User: The target is a ribbon-helix-helix protein of the CopG family, from Candidatus Bathyarchaeota archaeon.

Target sequence: MSEESKSKPGSDHITIKLPKELVAEMDRLIGTMGFRSRGEIAKEAIRQLLSQYKEKFAPPSLPPLEHFNISENGVRILDRTLANGVSKGRIIDVYFRPDRIICEYCGTEHCRHVKFALSIPKVREILARKDWPIKSRIMEE

Starting binder sequence: SNLNLPTVEVDIPLEPGMTRKEMELLALMAALYMARKLGMPEYVIRWLEEQIEEVKEEIRRENQ

In silico complex, binder last:
Amino acid sequence: MSEESKSKPGSDHITIKLPKELVAEMDRLIGTMGFRSRGEIAKEAIRQLLSQYKEKFAPPSLPPLEHFNISENGVRILDRTLANGVSKGRIIDVYFRPDRIICEYCGTEHCRHVKFALSIPKVREILARKDWPIKSRIMEE
Amino acid sequence: SNLNLPTVEVDIPLEPGMTRKEMELLALMAALYMARKLGMPEYVIRWLEEQIEEVKEEIRRENQ
Repeated sequence: MSEESKSKPGSDHITIKLPKELVAEMDRLIGTMGFRSRGEIAKEAIRQLLSQYKEKFAPPSLPPLEHFNISENGVRILDRTLANGVSKGRIIDVYFRPDRIICEYCGTEHCRHVKFALSIPKVREILARKDWPIKSRIMEE
Repeated sequence: SNLNLPTVEVDIPLEPGMTRKEMELLALMAALYMARKLGMPEYVIRWLEEQIEEVKEEIRRENQ
């Protein structure tokens, strides 16, 4: 039985630690703004964040693409948009070759995985050191 | 990496379809949003930013 250092099992709440000073300001709002608890204030803050942003892009949420491994020959990416009922996402390999940067999953040079890989500073550093035909195209982007 | 800052526990309602770690991240982001709106001191802002990065790292490791 694994123990999550979290709230009670089966609850529809989580418990987090917040700075005491921030919570004191939130407590001042209880009653004044019609809130009955700190949870209601936090829920309202979450709702306001979501209403200001129509996509998950603007808040610091779980990114749809995230890299794990970078080498001279490629980068491994987690794509959360490809999650299914048993996985949190799919592992995608992007390969670096002298003539092209190609995504193994999509089978193309022109997909979101390749675009993401080329946005990573370490990947750009690696490719900049190569004397490859594709180098000038990469450096222009 | 962690500042010594006094803390208290706050219960946050779960959003449907989110894991507990994902909800923790969203709740910290909401707290950071509130802290900025309320004009909280920079050390409070920085503490929240550090916690957010730590949770992101935990999520990344769990997805290995």

Advisor: All structures and binding effects discussed here are computed predictions, not laboratory measurements.

User: The first binder mutant has Glu22→Tyr, Met23→Leu and Asn63→Glu. Only Met23 has a steady contact, with target Ile14. Is predicted binding stronger or weaker?

Advisor: Neither; it is predicted to be about equal, so the starting design remains the parent. Leu23 still meets target Ile14, one hydrophobic side chain apparently standing in for another. Tyr22 and Glu63 find no lasting partner.

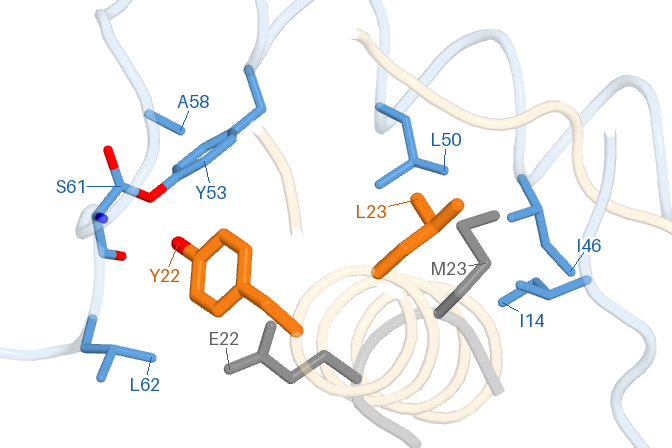
Glu22→Tyr and Met23→Leu near target Ile14 and Leu62, with old side chains gray, new ones orange and target residues blue. These views use one predicted model apiece and draw its polar contacts as dashes; the text follows the consensus of the predictions, so the two can differ.

User: Take Glu9→Asp, Ile12→Met and Glu24→Leu. In the binder's strand, Glu9 touches target Thr15, and Ile12 touches target Ile16 and Ala42. Glu24, in the first helix, also meets that Ile16. Do these cost any predicted binding?

Advisor: No cost; modelled binding holds, and the parent stays. Asp9 adds a salt bridge to target Lys17, Met12 trades target Ala42 for Ile46, and Leu24 keeps the old contact. Some helix contacts disappear, perhaps offsetting any gain.

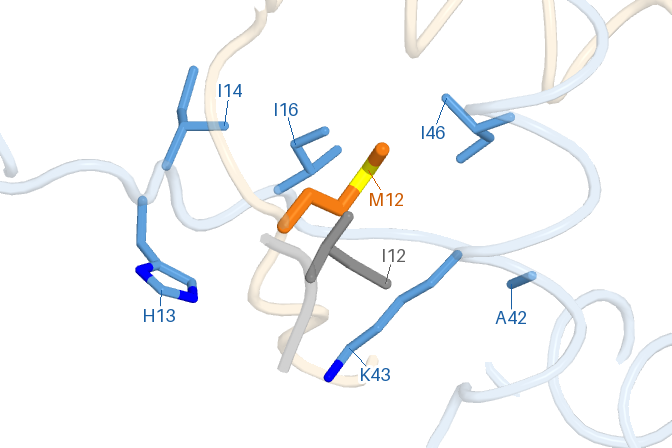
Ile12→Met with target Ile16, Ala42 and Ile46.

User: What about Lys21→Thr, Leu25→Asn and Met34→Arg, all in the first helix? Only Met34 engages the target, at Ala45. Is this predicted to be the better binder?

Advisor: No, it is predicted comparable and isn't adopted. Arg34 only grazes target Ala45 and Gln48, and the other two make no stable contact. The methionine's contact seems dispensable in this parent.

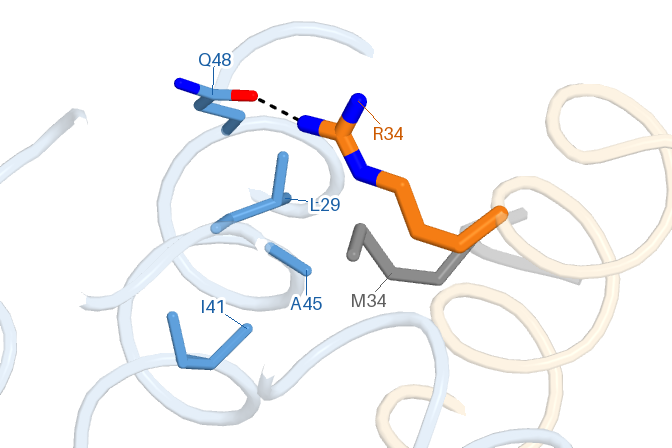
Met34→Arg with target Ala45 and Gln48.

User: Glu9→Lys and Met23→Ile alter the residues against target Thr15 and Ile14. Tyr43→Gly, in the second helix, removes a hydrogen bond donor to target Glu21. Would they make the binder better?

Advisor: Probably not; the prediction looks unchanged, as does the parent. Lys9 and Ile23 keep their partners. Gly43 loses target Glu21, which binder Pro41 now touches. Neither the charge at position 9 nor the tyrosine's hydrogen bond appears essential.

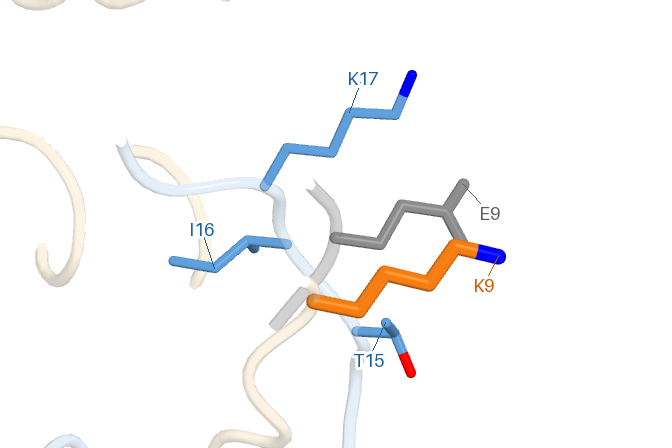
Glu9→Lys with target Thr15 and Lys17.

User: Glu22→Ser, Leu25→Phe and Ile59→Thr replace helix residues with no steady hold on the target. Would you keep this mutant or drop it?

Advisor: Either way; predicted binding doesn't shift, so the parent is retained. The replacements don't engage the target either, which probably explains the tie.

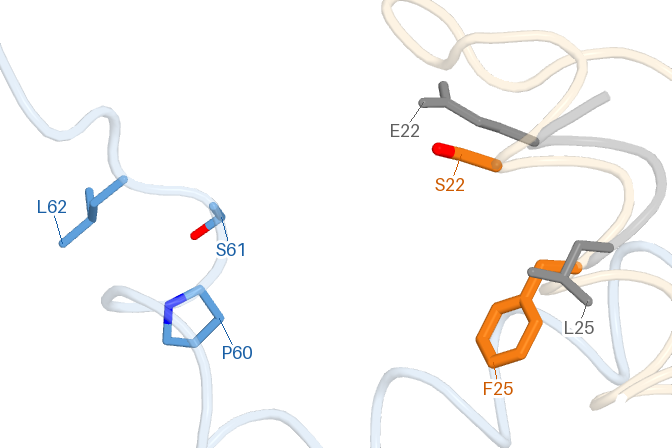
Glu22→Ser and Leu25→Phe near target Pro60, Ser61 and Leu62.

User: Consider Glu9→Met, Asp11→Ser and Tyr43→Lys. Glu9 touches target Thr15, Asp11 hydrogen bonds to it and meets target His13, and Tyr43 bonds to target Glu21. How would you describe the impact?

Advisor: Negligible, the predictions suggest, and nothing carries forward. Met9 stretches along target Thr15, Ile16 and Lys17, while Ser11 and Lys43 make only glancing contacts. Broader packing may balance the lost hydrogen bonds, or none of these may matter much.

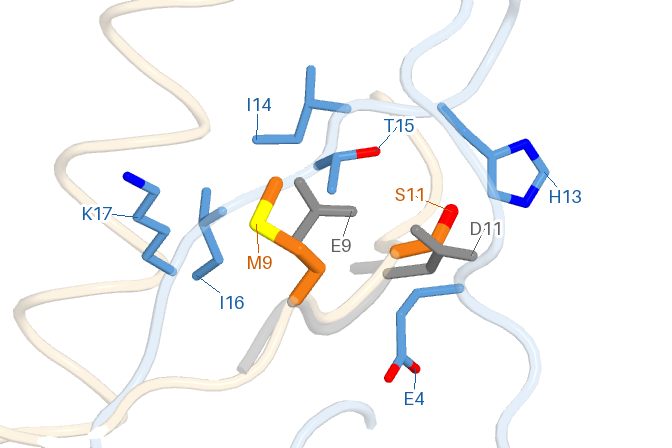
Glu9→Met and Asp11→Ser beside target His13, Thr15 and Lys17, with the parent overlaid on the mutant's pose.

User: Next come Val10→Ile, Ile12→Arg and Ala31→Met. Val10 and Ile12 form backbone hydrogen bonds with target Ile16 and Ile14, respectively, and Ala31 in the first helix touches target Leu18. Is predicted binding stronger or weaker?

Advisor: Much stronger, by prediction, and this becomes the parent. The binder's strand slides two residues along the target's: Ile10 now pairs with target Ile14, and Arg12 pairs and forms a salt bridge with target Asp12. Met31 reaches target Leu18, Met26 and Ala42, plausibly filling hydrophobic space that alanine left empty. No single mutation can be credited.

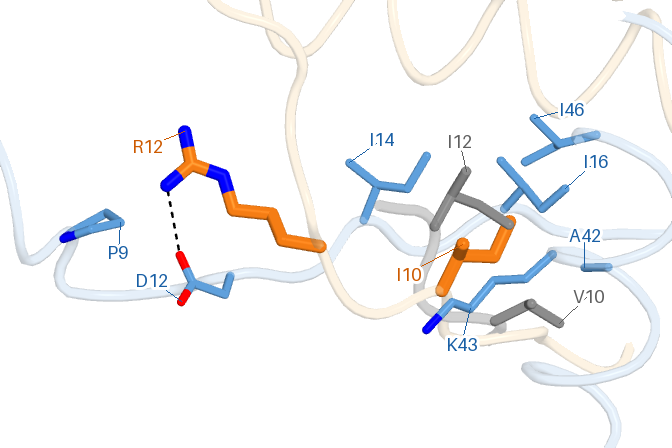
Val10→Ile and Ile12→Arg with target Asp12, Ile14 and Ile16, the parent overlaid on the mutant's pose.

User: Now Met18→Leu, Met23→Val and Leu48→Lys. Met18, in a loop, has no regular partner, Met23 rests on target Ile14, and Leu48 brushes target Leu18 and Leu22. Do these cost any predicted binding?

Advisor: Yes, much predicted binding is lost, so the parent stands. The mutant cannot be placed reliably on the target, leaving no contacts to interpret. A charged Lys48 near those leucines could be unfavorable, or valine could destabilize the first helix, but both are guesses.

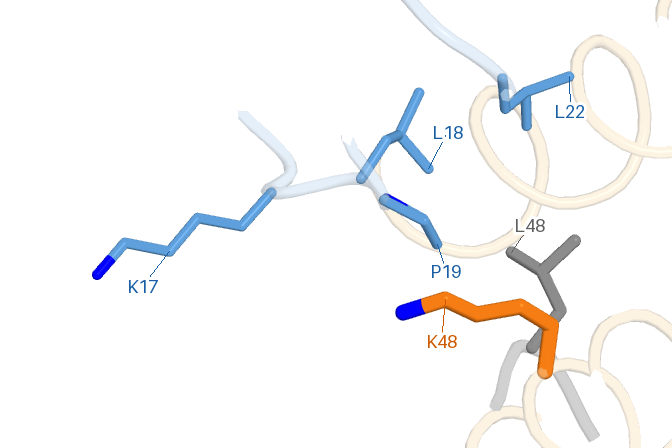
Leu48→Lys near target Leu18 and Leu22, with the mutant overlaid on the parent's pose.

User: Try Val8→Pro, Arg12→Met and Leu38→Phe. Val8 pairs with target Ile16, Arg12 bridges to target Asp12, and Leu38, in the first helix, touches target Glu25. Is this predicted to be the better binder?

Advisor: No, it is predicted worse and is dropped. The strand slides back, pairing Pro8 with target Leu18 and Met12 with target Ile14, and the salt bridge goes. Phe38 meets target Leu22, Glu25 and Leu29. Proline lacks a backbone NH, so it may weaken the strand pairing.

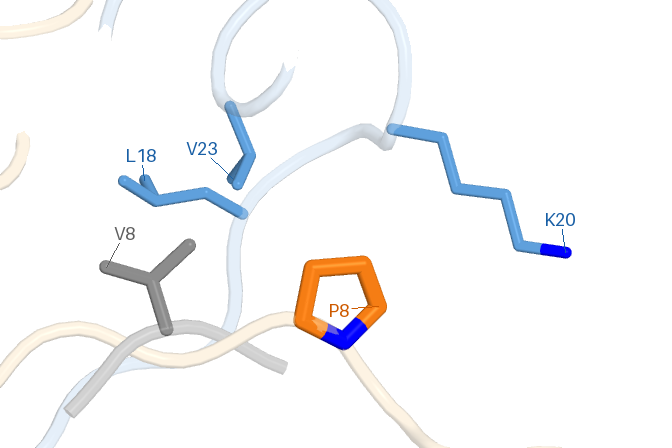
Val8→Pro with target Leu18, Lys20 and Val23, the parent overlaid on the mutant's pose.

User: Then Ile10→Val, Arg12→Val and Leu14→Met. Ile10 sits among target Ile14, Ala42, Lys43 and Ile46, Arg12 holds target Asp12, and Leu14, just past the strand, has no stable contact. Would they make the binder better?

Advisor: Probably, yes; predicted binding improves, making this the parent. The original strand alignment returns, with Val10 paired to target Ile16 and Val12 to target Ile14. Met14 bonds to the backbone of target Asp12 and also lies against His13 and Ile14. Valine suits strands, and the methionine may anchor this one's end, though their contributions aren't separable.

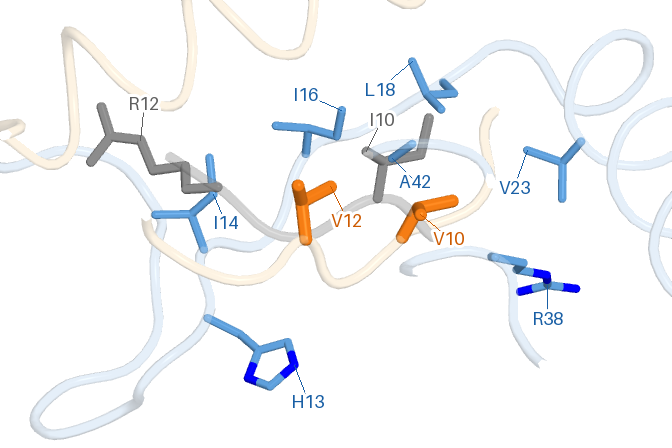
Ile10→Val and Arg12→Val with target Ile14, Ile16, Leu18 and Ala42.

User: How about Val12→Ile, Lys37→Tyr and Leu38→Phe? Val12 nestles against target Ile16 and Ala42, Lys37 hydrogen bonds to target Gln48, and Leu38 skims target Leu22 and Glu25. Keep or drop?

Advisor: Drop it; predicted binding suffers. Ile12 keeps valine's contacts and Phe38 gains some, but Tyr37 loses the hydrogen bond. Binder contacts with the target's Pro60 and Leu62 loop also vanish. These losses may outweigh the added packing.

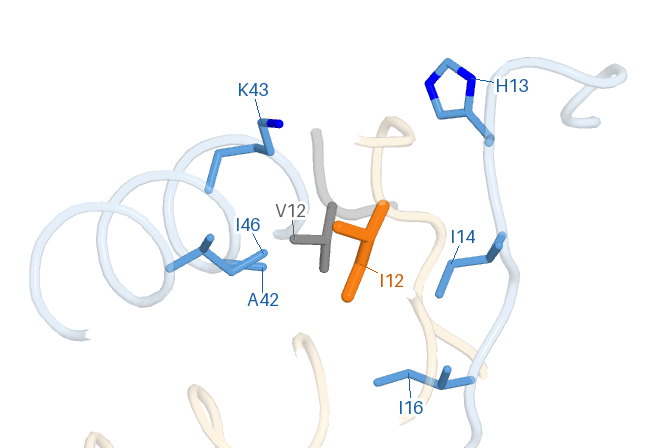
Val12→Ile with target Ile14, Ile16 and Ala42.

User: Take Leu5→Phe, Pro13→Val and Glu62→Ser. Leu5, ahead of the strand, touches target Pro19, Pro13 meets target His13, Gly39 and Lys43, and Glu62 has no steady partner. What is the impact?

Advisor: Negative, the predictions suggest, so the parent stays. Phe5 leaves target Pro19, Val13 loses target Gly39, and Ser62 adds nothing. Binder Lys37 and Lys56 lose hydrogen bonds too. The original leucine and proline may fit the strand's two ends better.

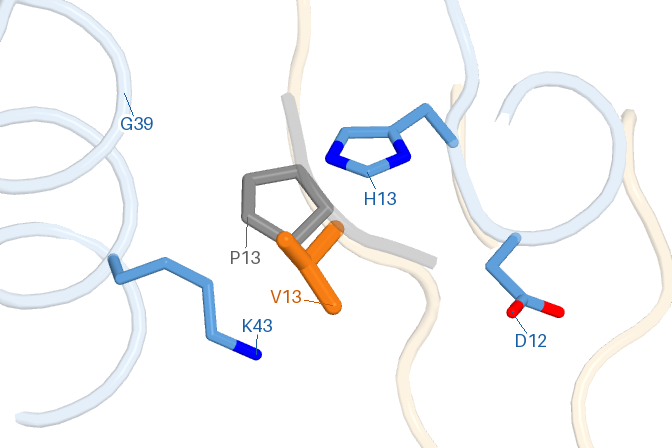
Pro13→Val with target His13, Gly39 and Lys43.

User: Now Met14→Ala, Met31→Ala and Glu53→Arg. Met14 covers target Asp12, His13 and Ile14, Met31 spans target Leu18, Met26 and Ala42, and Glu53 grazes target His67. Is predicted binding stronger or weaker?

Advisor: Far weaker, by prediction, and the parent is kept. Ala14 retains only target Asp12, including the backbone bond, Ala31 retains only target Leu18, and Arg53 has no stable contact. Lost methionine packing is the likely cause, although neither position is tested alone.

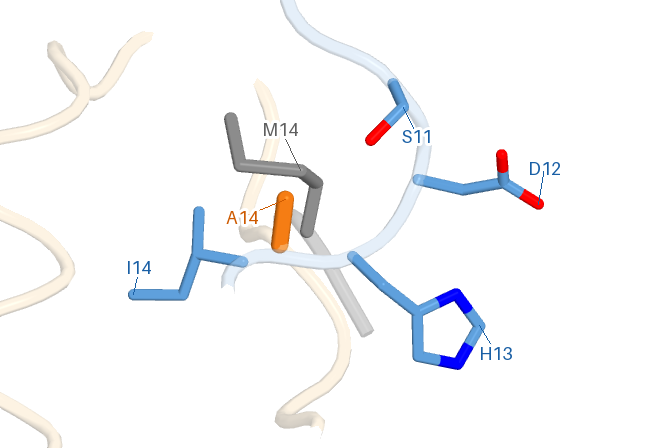
Met14→Ala with target Asp12, His13 and Ile14.

User: Consider Pro13→Asn, Leu26→Tyr and Tyr43→Lys. Pro13 meets target His13, Gly39 and Lys43, Leu26 in the first helix touches target Ile46, Ser61 and Leu62, and Tyr43 bonds to target Glu21. Do these cost any predicted binding?

Advisor: Yes, the predicted loss is large, so they are discarded. Asn13 swaps proline's packing for a backbone hydrogen bond to target Lys43, and Tyr26 just brushes target Ile46, perhaps being too bulky there. Binder Lys43 forms a salt bridge with target Glu21; since an earlier mutant tolerates this lysine, the other two are likelier causes.

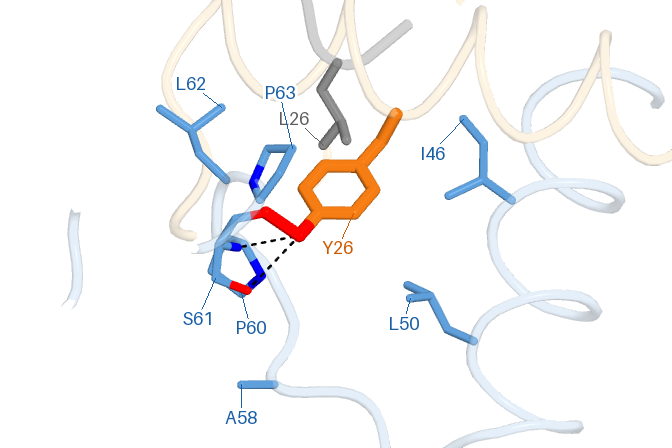
Leu26→Tyr with target Ile46, Ser61 and Leu62.

User: What about Thr7→Val, Arg20→Lys and Tyr33→Trp? Thr7 touches target Lys17 and Leu18, Arg20 target Ile14, and Tyr33 target Gln48, Leu49 and Gln52. Is this predicted to be the better binder?

Advisor: No, it is predicted worse, and the parent remains. Val7 and Lys20 keep their partners, but Trp33 loses target Gln52, and binder Lys37 no longer bonds to target Gln48. The larger ring may disturb this stretch of helix contact.

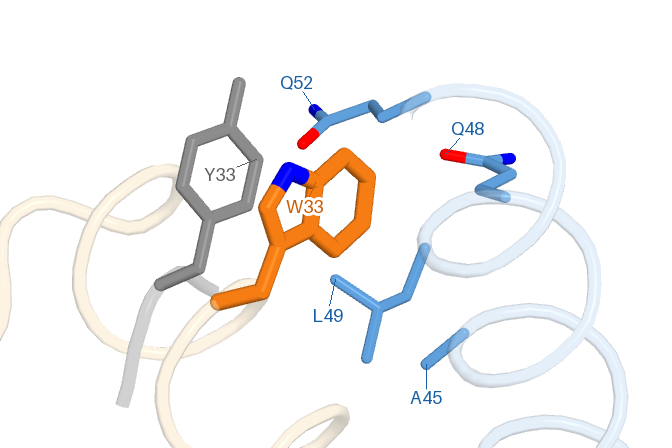
Tyr33→Trp with target Gln48, Leu49 and Gln52.

User: Try Glu9→Asp, Arg20→Leu and Ala27→Phe. Glu9 touches target Thr15, Arg20 rests on target Ile14, and Ala27, in the first helix, skims target Ile16. Would they make the binder better?

Advisor: Probably not; the prediction looks far worse, so the parent stays. Asp9 bridges to target Lys17, as in an earlier neutral mutant, and Leu20 keeps target Ile14. Phe27 presses against target Ile16, Leu18 and Ala42, while binder Val12 loses that Ile16. The ring may crowd the core, though losing the arginine could also matter.

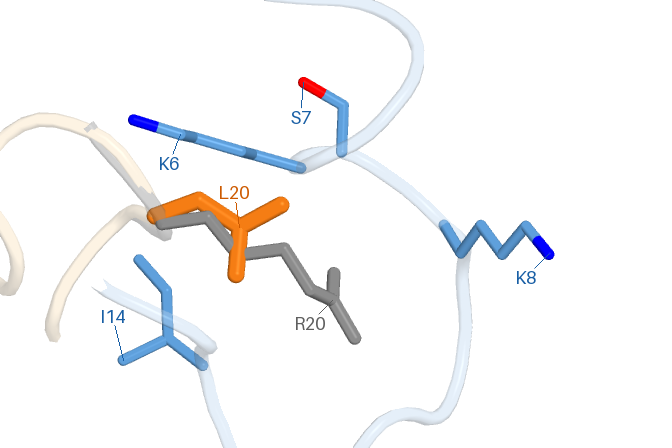
Arg20→Leu near target Ser7 and Ile14, with the parent overlaid on the mutant's pose.

User: Which design comes out best, and what does this target want?

Advisor: The current parent, predicted to bind far better than the start. Its net mutations are Ile12→Val, Leu14→Met and Ala31→Met.

Final sequence: SNLNLPTVEVDVPMEPGMTRKEMELLALMAMLYMARKLGMPEYVIRWLEEQIEEVKEEIRRENQ

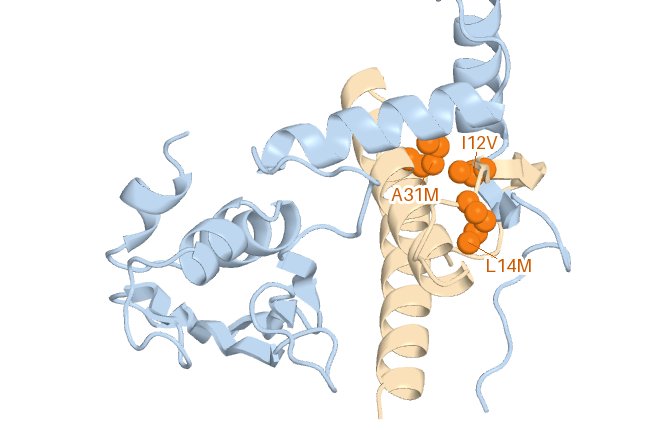
The whole final complex, with the target pale blue, the binder pale orange and side chains that differ from the start as orange spheres.

The predictions favor a binder strand whose backbone pairs with the target's from Asp12 to Lys20, with valines at binder positions 8, 10 and 12, flanked by Leu5 and Pro13. They favor long, flexible hydrophobic side chains at 14, against target His13 and Ile14, and at 31, against target Leu18, Met26 and Ala42. In the binder's first helix, they favor keeping Leu26 against target Ile46 and Leu62, and Tyr33 and Lys37 by target Gln48. Binder positions 9 and 43 look permissive, at least in the starting design.

The predictions argue against shrinking the two methionines, putting proline at 8 or a charge at 48, and adding aromatic bulk at 26, 27, 33 or 38. Each warning is tentative, because every mutation is tested alongside others.